Nanobody substitutions at the surface of a PilZ domain-containing protein

The surface this nanobody covers on its target, a PilZ domain-containing protein from Acidobacteriota, consists mostly of β-strands, with loops and a stretch of helix alongside. It offers a mix of aliphatic, aromatic and charged side chains, as well as exposed backbone.

Target sequence: MIDFFGRPGEDASDRRSLARVAPASKVWAAVDNETRDEMLGMAEVSDFNGLGLALRGMPGDPVAAAGDRLWVTLIAEEGVIPLRATLVHVRREGVFGLKVDVPGETEQHFLLRLYEHASSRAFDRTRATD

Starting nanobody (VHH), 122 residues: QVQLQESGGGLVQAGGSLRLSCAKSGRGYREILMGWFRQAPGKEREFVAAISSSGGKTNYADSVKGRFTILRDKGMNTAYLQMNSLEPEDTAVYYCAAIALDLDGTTGKAFWGQGTQVTVSS

The two are predicted to dock like this:
Amino acid sequence: MIDFFGRPGEDASDRRSLARVAPASKVWAAVDNETRDEMLGMAEVSDFNGLGLALRGMPGDPVAAAGDRLWVTLIAEEGVIPLRATLVHVRREGVFGLKVDVPGETEQHFLLRLYEHASSRAFDRTRATD
Amino acid sequence: QVQLQESGGGLVQAGGSLRLSCAKSGRGYREILMGWFRQAPGKEREFVAAISSSGGKTNYADSVKGRFTILRDKGMNTAYLQMNSLEPEDTAVYYCAAIALDLDGTTGKAFWGQGTQVTVSS
Repeated sequence: MIDFFGRPGEDASDRRSLARVAPASKVWAAVDNETRDEMLGMAEVSDFNGLGLALRGMPGDPVAAAGDRLWVTLIAEEGVIPLRATLVHVRREGVFGLKVDVPGETEQHFLLRLYEHASSRAFDRTRATD
Repeated sequence: QVQLQESGGGLVQAGGSLRLSCAKSGRGYREILMGWFRQAPGKEREFVAAISSSGGKTNYADSVKGRFTILRDKGMNTAYLQMNSLEPEDTAVYYCAAIALDLDGTTGKAFWGQGTQVTVSS
């Protein structure tokens, strides 16, 4: 069984992905592009899973390209956590796809709590009676 | 613990200007940026502007770019938001925020001011 962060077991043929979920409450991301020495601004987390984050609403036309190394500080009701991440893709209208680089225990615990909260919220909605 | 004290809000006519100030005090955290957010009635809080701890990097929401300027006093822990060419859509409570790490760099926290009202009349 692969854990929350998709760490493969000894059998590398196992492919797993967690469903992408929207955060239970608004989460901002402050993005600093370390590769280009450029503060890119604040965005909103649109969805995430283990190590994948999607951001929307980056202001302007940020100076960024796939492969850039980023400092990404998440700001949520659960707290604030700085993460190192790699930019996977940039789309128009300020949409970034990121992968969190090797999170430590604190970062892992934070992301797990965020995911559990979001997943519990989504589950409750599907059980609502009308 | 970090404390933020805001000032400078008020009522202004469209086209006018205001300068907001946010004084940061306290110890035990390493700030990585200060910023301004705003929340209009019935809307979610939104990002306005941010400035790095070094003061060398700034960024702005598209809606305020070219009209607002974030500044800080080097060495004084104060951030300013100069707001020019104000529009009625800028009416909101403006919150100062400091984003910081504990001294080990492993736990982060956002510190928020109490907010200051900006009202732009048409």

Positions are numbered sequentially along each chain, without an antibody numbering scheme. All structures are models, and all effects on binding are estimates that no experiment has tested. Each variant is compared with the baseline, the best design up to that point. The first baseline is the starting nanobody, which has no reliable placement on the target.

1. Is a variant with G to I at position 108 and K to F at position 109, two CDR3 sites with no established contacts, expected to bind better or worse than the baseline? Worse; predicted binding drops. The variant cannot be placed reliably either, so no contact explains the cost of these bulkier side chains. The starting design stays.

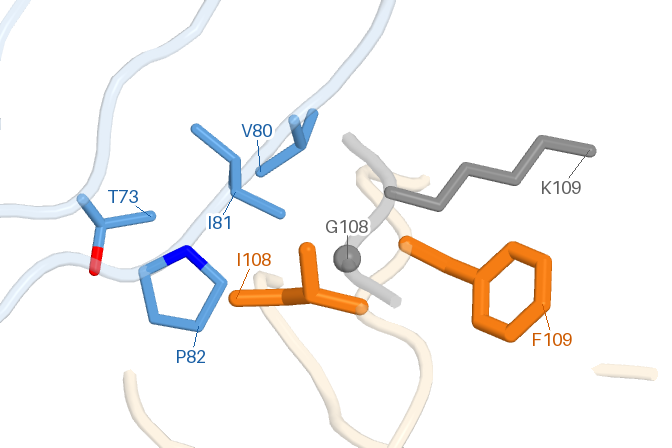
G to I at position 108 and K to F at position 109, with old side chains in gray, new ones in orange, and target T73, V80, I81 and P82 in blue. Only one of the repeated predictions is pictured each time, with dashes for its possible hydrogen bonds; the text goes by what most predictions agree on, which may be fewer bonds.

2. How do N to F at position 59 in CDR2 and A to Y at position 110 in CDR3, where the original partners are unknown, alter recognition of the target? Modeled recognition worsens, and both are dropped. The two added aromatic rings leave the binding mode unresolved, and their effects cannot be separated.

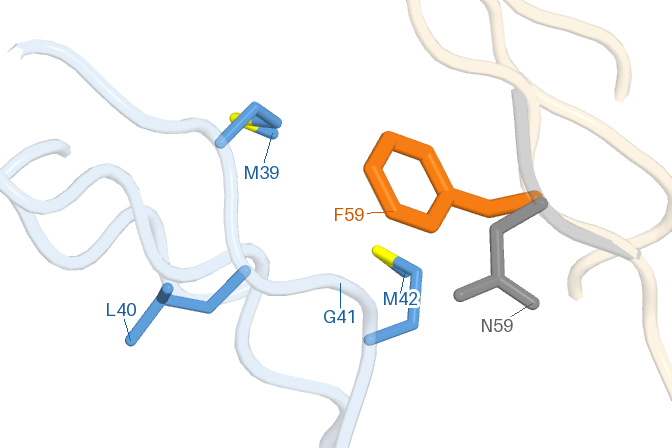
N to F at position 59 beside target M39, L40, G41 and M42, with the old binder overlaid on the new pose.

3. Is T to D at both positions 106 and 107, neighboring CDR3 sites with undetermined contacts, bad news for binding? No, the prediction is neutral news. Two extra negative charges make little difference to a binder whose placement remains uncertain, and the baseline keeps its threonines.

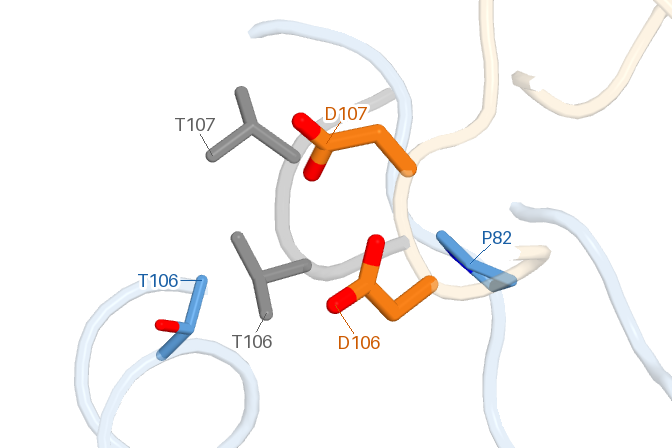
T to D at binder positions 106 and 107, shown with target P82 and T106.

4. Does pairing K to F at position 57 in CDR2 with T to V at position 106, neither with a known partner, improve binding, or is it a liability? Neither; the computed effect is neutral. These more hydrophobic side chains bring no dependable binding mode and are not kept.

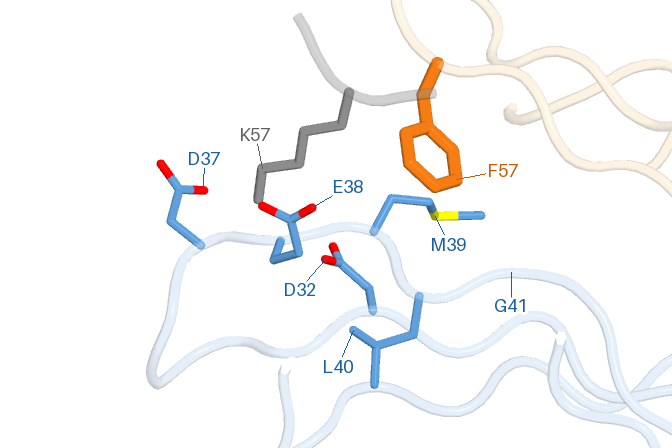
K to F at position 57, shown with target D32 and the stretch from D37 to G41.

5. Do K to R at position 57 and I to G at position 99 in CDR3, both without assigned contacts, compromise binding? Yes, predicted binding is compromised, so the baseline stands. Arginine preserves the charge, whereas glycine removes a hydrophobic side chain and may loosen the loop, but there is no trustworthy complex in which to check that idea.

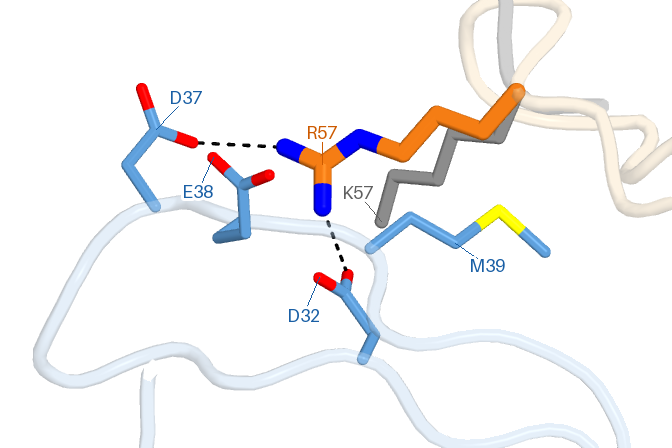
K to R at position 57 near target D32, D37, E38 and M39, with the old binder overlaid on the new pose.

6. Would a variant with S to R at position 53 in CDR2 and T to V at position 107, whose present contacts are unknown, bind better or worse? Neither; it is predicted to bind about the same. Its placement is still uncertain, leaving no contacts to interpret, and it is set aside.

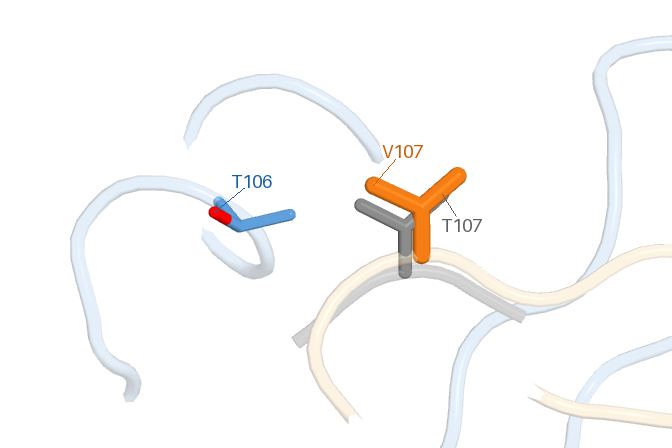
T to V at position 107, shown with target T106.

7. How is recognition altered by I to M at position 32 and L to P at position 33, two CDR1 sites without defined partners? It worsens in the model, and neither is adopted. Proline restricts the backbone and removes an amide hydrogen, which could disturb CDR1, although the unresolved complex cannot confirm this or exclude a role for methionine.

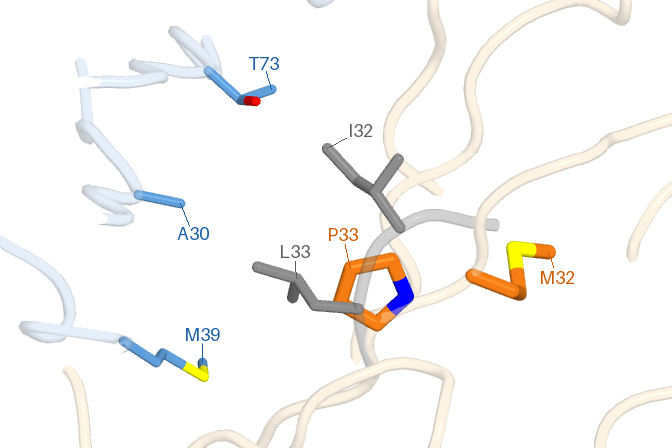
I to M at position 32 and L to P at position 33, shown with target A30, M39 and T73.

8. Are A to M at position 100 and T to L at position 107, two CDR3 sites with undetermined contacts, bad news for binding? No, good news: predicted binding rises sharply, and this variant becomes the baseline. The nanobody now has a well-defined placement, with its L107 nestled against target I81, T106 and F110, while its M100 only grazes target V80. Leucine plausibly fills a largely hydrophobic patch between strand and helix, though the credit belongs to the pair because neither is tried alone.

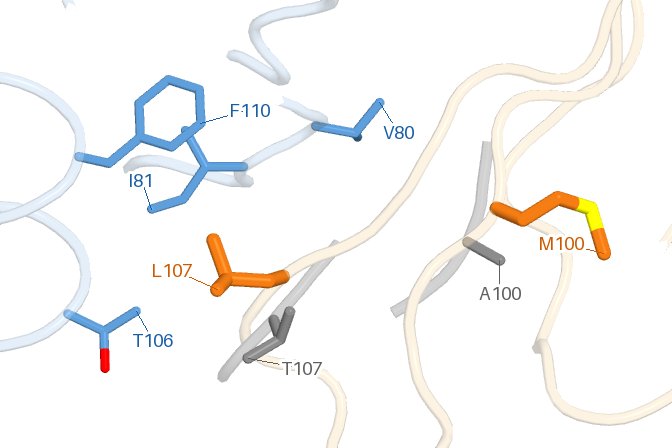
A to M at position 100 and T to L at position 107, shown with target V80, I81, T106 and F110.

9. Binder N59 rests on target M39 and G41 and hydrogen-bonds to the backbone of target L40, while binder L107 covers the hydrophobic patch. Do N to D at position 59 and L to E at position 107 improve binding, or are they a liability? They are a large predicted liability and are discarded. The complex loses its defined arrangement. Burying glutamate in the patch is probably costly, and the aspartate side chain cannot donate a hydrogen bond as asparagine can.

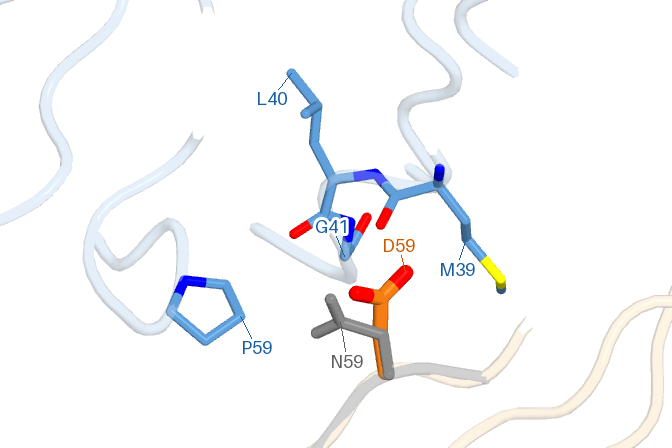
N to D at position 59 near target M39, L40, G41 and P59, with the variant overlaid on the earlier design's pose.

10. Binder T106 brushes target I81, P82 and T106, and binder L107 sits against target I81, T106 and F110. Do T to S at position 106 and L to N at position 107 compromise binding? Yes, modeled binding is severely compromised, and the baseline holds. Binder S106 skims target I81 and T106, and binder N107 only skims target V80 and T106. Farther away, binder N59 loses its packing against target M39. Asparagine is close to leucine in size, suggesting that its polarity suits the patch poorly.

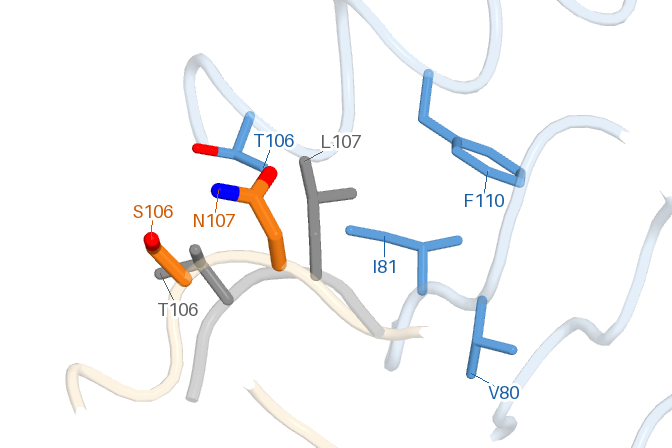
T to S at position 106 and L to N at position 107, shown with target V80, I81, T106 and F110.

11. Binder I99 lies against target I75 and V80, and binder L107 against target I81, T106 and F110. Would a variant with I to A at position 99 and L to I at position 107 bind better or worse? Neither; expected binding is about the same, so the baseline is unchanged. Binder A99 still meets both partners, while binder I107 keeps its packing only with target F110. A smaller side chain seems tolerable at 99, as does a leucine-sized hydrophobic alternative at 107.

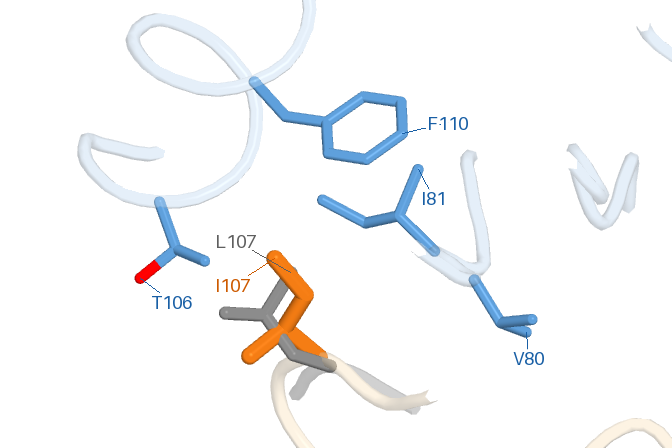
L to I at position 107, shown with target V80, I81, T106 and F110.

12. Binder T106 makes glancing contact with target I81, P82 and T106, as binder K109 does with target V80. How do T to L at position 106 and K to I at position 109 alter recognition? Predicted recognition worsens greatly, and neither is kept. The new side chains find no lasting partners, and binder D62, I99 and L107 lose their packing against target P59, V80 and I81, respectively. The original polar residues may help position the loop despite touching little themselves.

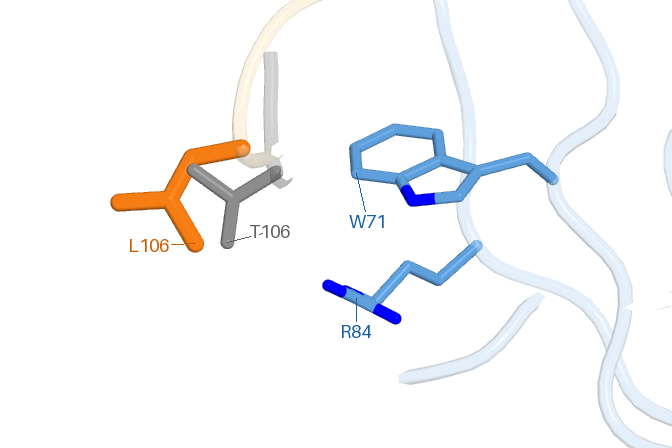
T to L at position 106 with target W71 and R84, the old binder overlaid on the new pose.

13. Binder K57 forms a salt bridge with target D37 and leans on target M39, while binder L107 occupies the hydrophobic patch. Are K to Y at position 57 and L to H at position 107 bad news? Yes, computed binding suffers heavily, and the baseline stays. The variant has no dependable placement. Tyrosine cannot replace the salt bridge, and histidine is more polar than leucine, so either could contribute.

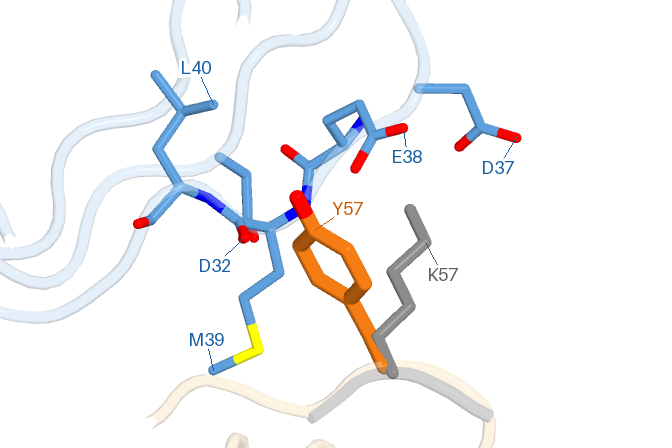
K to Y at position 57 near target D32 and D37 to L40, with the variant overlaid on the earlier design's pose.

14. Binder R30 in CDR1 has no persistent target contact, and binder T106 lightly touches target I81, P82 and T106. Do R to I at position 30 and T to K at position 106 improve binding, or are they a liability? They improve predicted binding, and both enter the baseline. Binder I30 likewise has no persistent partner, and binder K106 grazes the same target residues as before. The contacts do not explain the gain or show which substitution supplies it.

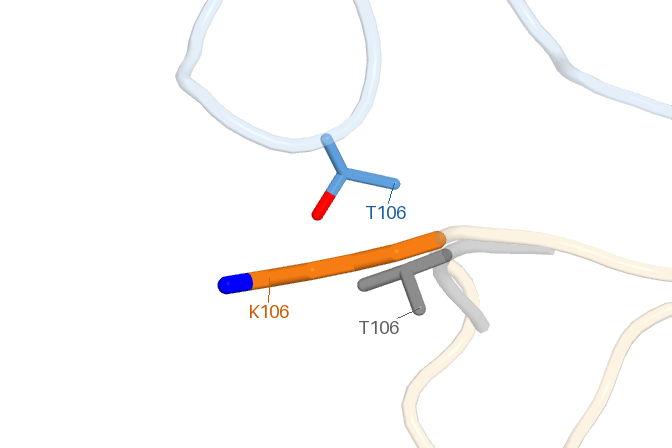
T to K at binder position 106, shown with target T106.

15. Binder N59 engages target M39, G41 and the L40 backbone, and binder G108 makes a backbone-to-backbone hydrogen bond with target V80. Do N to I at position 59 and G to V at position 108 compromise binding? Yes, the predicted loss is large, and both are rejected. The nanobody can no longer be placed with confidence. Isoleucine has no side-chain hydrogen-bonding group, and valine may crowd the close approach of the two backbones.

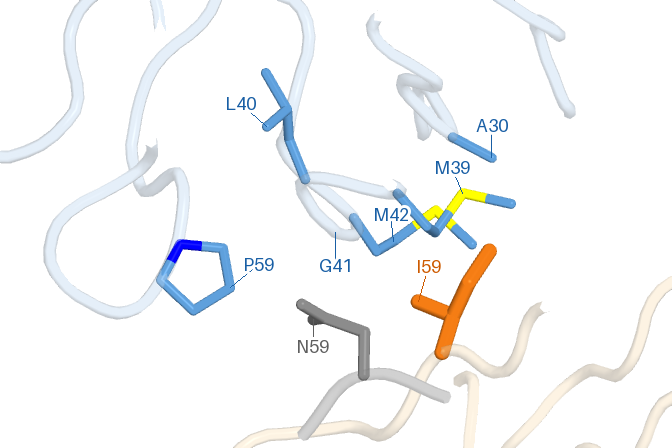
N to I at position 59, shown with target A30, M39 to M42 and P59.

16. Binder L33 just reaches target A30 and M39, while binder N59 contacts target M39 and G41 and hydrogen-bonds to the L40 backbone between them. Would a variant with L to Y at position 33 and N to H at position 59 bind better or worse? Worse; modeled binding drops, and the baseline remains. Binder Y33 packs against target A30 and M39 and hydrogen-bonds to target D32. Binder H59 lies along target M39, L40 and G41 but lacks the backbone hydrogen bond. That loss may outweigh the added contacts, although tyrosine could carry its own cost.

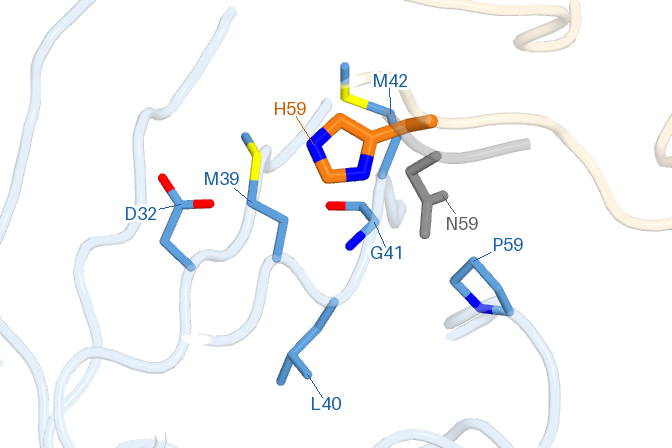
N to H at position 59, shown with target D32, M39 to M42 and P59.

17. Binder I99 presses against target I75 and V80, and the backbone of binder G108 pairs with that of target V80. How do I to M at position 99 and G to S at position 108 alter recognition? Predicted recognition worsens greatly, and neither is retained. No reliable binding mode remains. Even a small side chain at 108 may interfere, which fits the losses in the isoleucine and valine variants, but methionine at 99 could also be responsible.

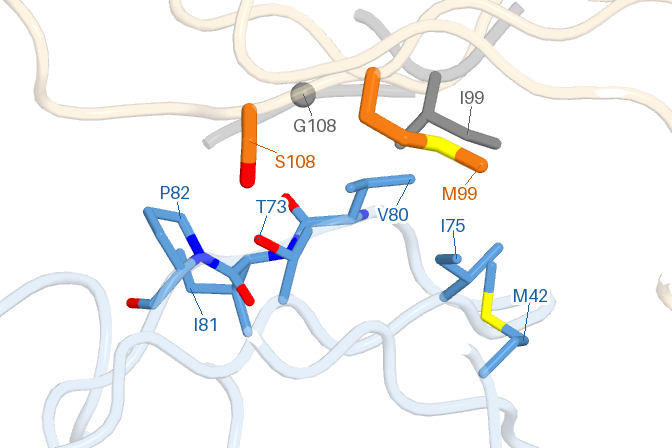
I to M at position 99 and G to S at position 108, shown with target M42, T73, I75, V80, I81 and P82.

The best design overall is variant 14, which has a confidently modeled interface and is predicted to bind far better than the start. It carries A to M at position 100 and T to L at position 107 from variant 8, plus R to I at position 30 and T to K at position 106.

Final sequence: QVQLQESGGGLVQAGGSLRLSCAKSGRGYIEILMGWFRQAPGKEREFVAAISSSGGKTNYADSVKGRFTILRDKGMNTAYLQMNSLEPEDTAVYYCAAIMLDLDGKLGKAFWGQGTQVTVSS

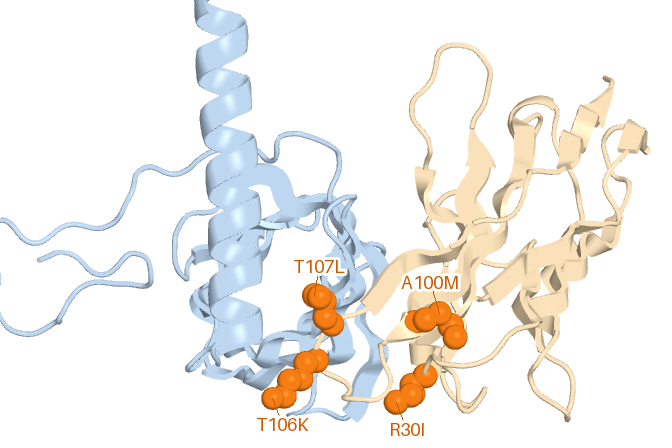
The whole final complex, with the target in pale blue, the binder in pale orange, and side chains that differ from the start as orange spheres.

For this target, the predictions favor a CDR3 that combines hydrophobic packing with backbone pairing. Binder position 107 suits leucine against target I81, T106 and F110, with isoleucine apparently tolerated. Position 108 suits glycine, whose backbone bonds to target V80. Binder I99 covers target I75 and V80, where alanine also appears acceptable, and binder L101 covers target P82. Binder M100, K106 and I30 belong to favorable pairs, but their individual value is unknown.

In CDR2, the models favor lysine at 57 for its salt bridge to target D37 and packing against target M39, and asparagine at 59 for its hydrogen bond to the target L40 backbone. The framework contributes contacts that no variant tests. Aromatic binder F37 and F47 meet target W28, with F47 also reaching target M42. Binder E44 forms a salt bridge and binder R45 a backbone hydrogen bond with target K26, while binder D62 engages target P59 and the G60 backbone beside it.

The predictions argue against charged or polar replacements for binder L107, any of the tested replacements for binder N59 or G108, proline or tyrosine at 33, and bulky hydrophobic residues at 109. Because every variant changes two positions, these cautions rest on patterns across variants rather than on isolated effects.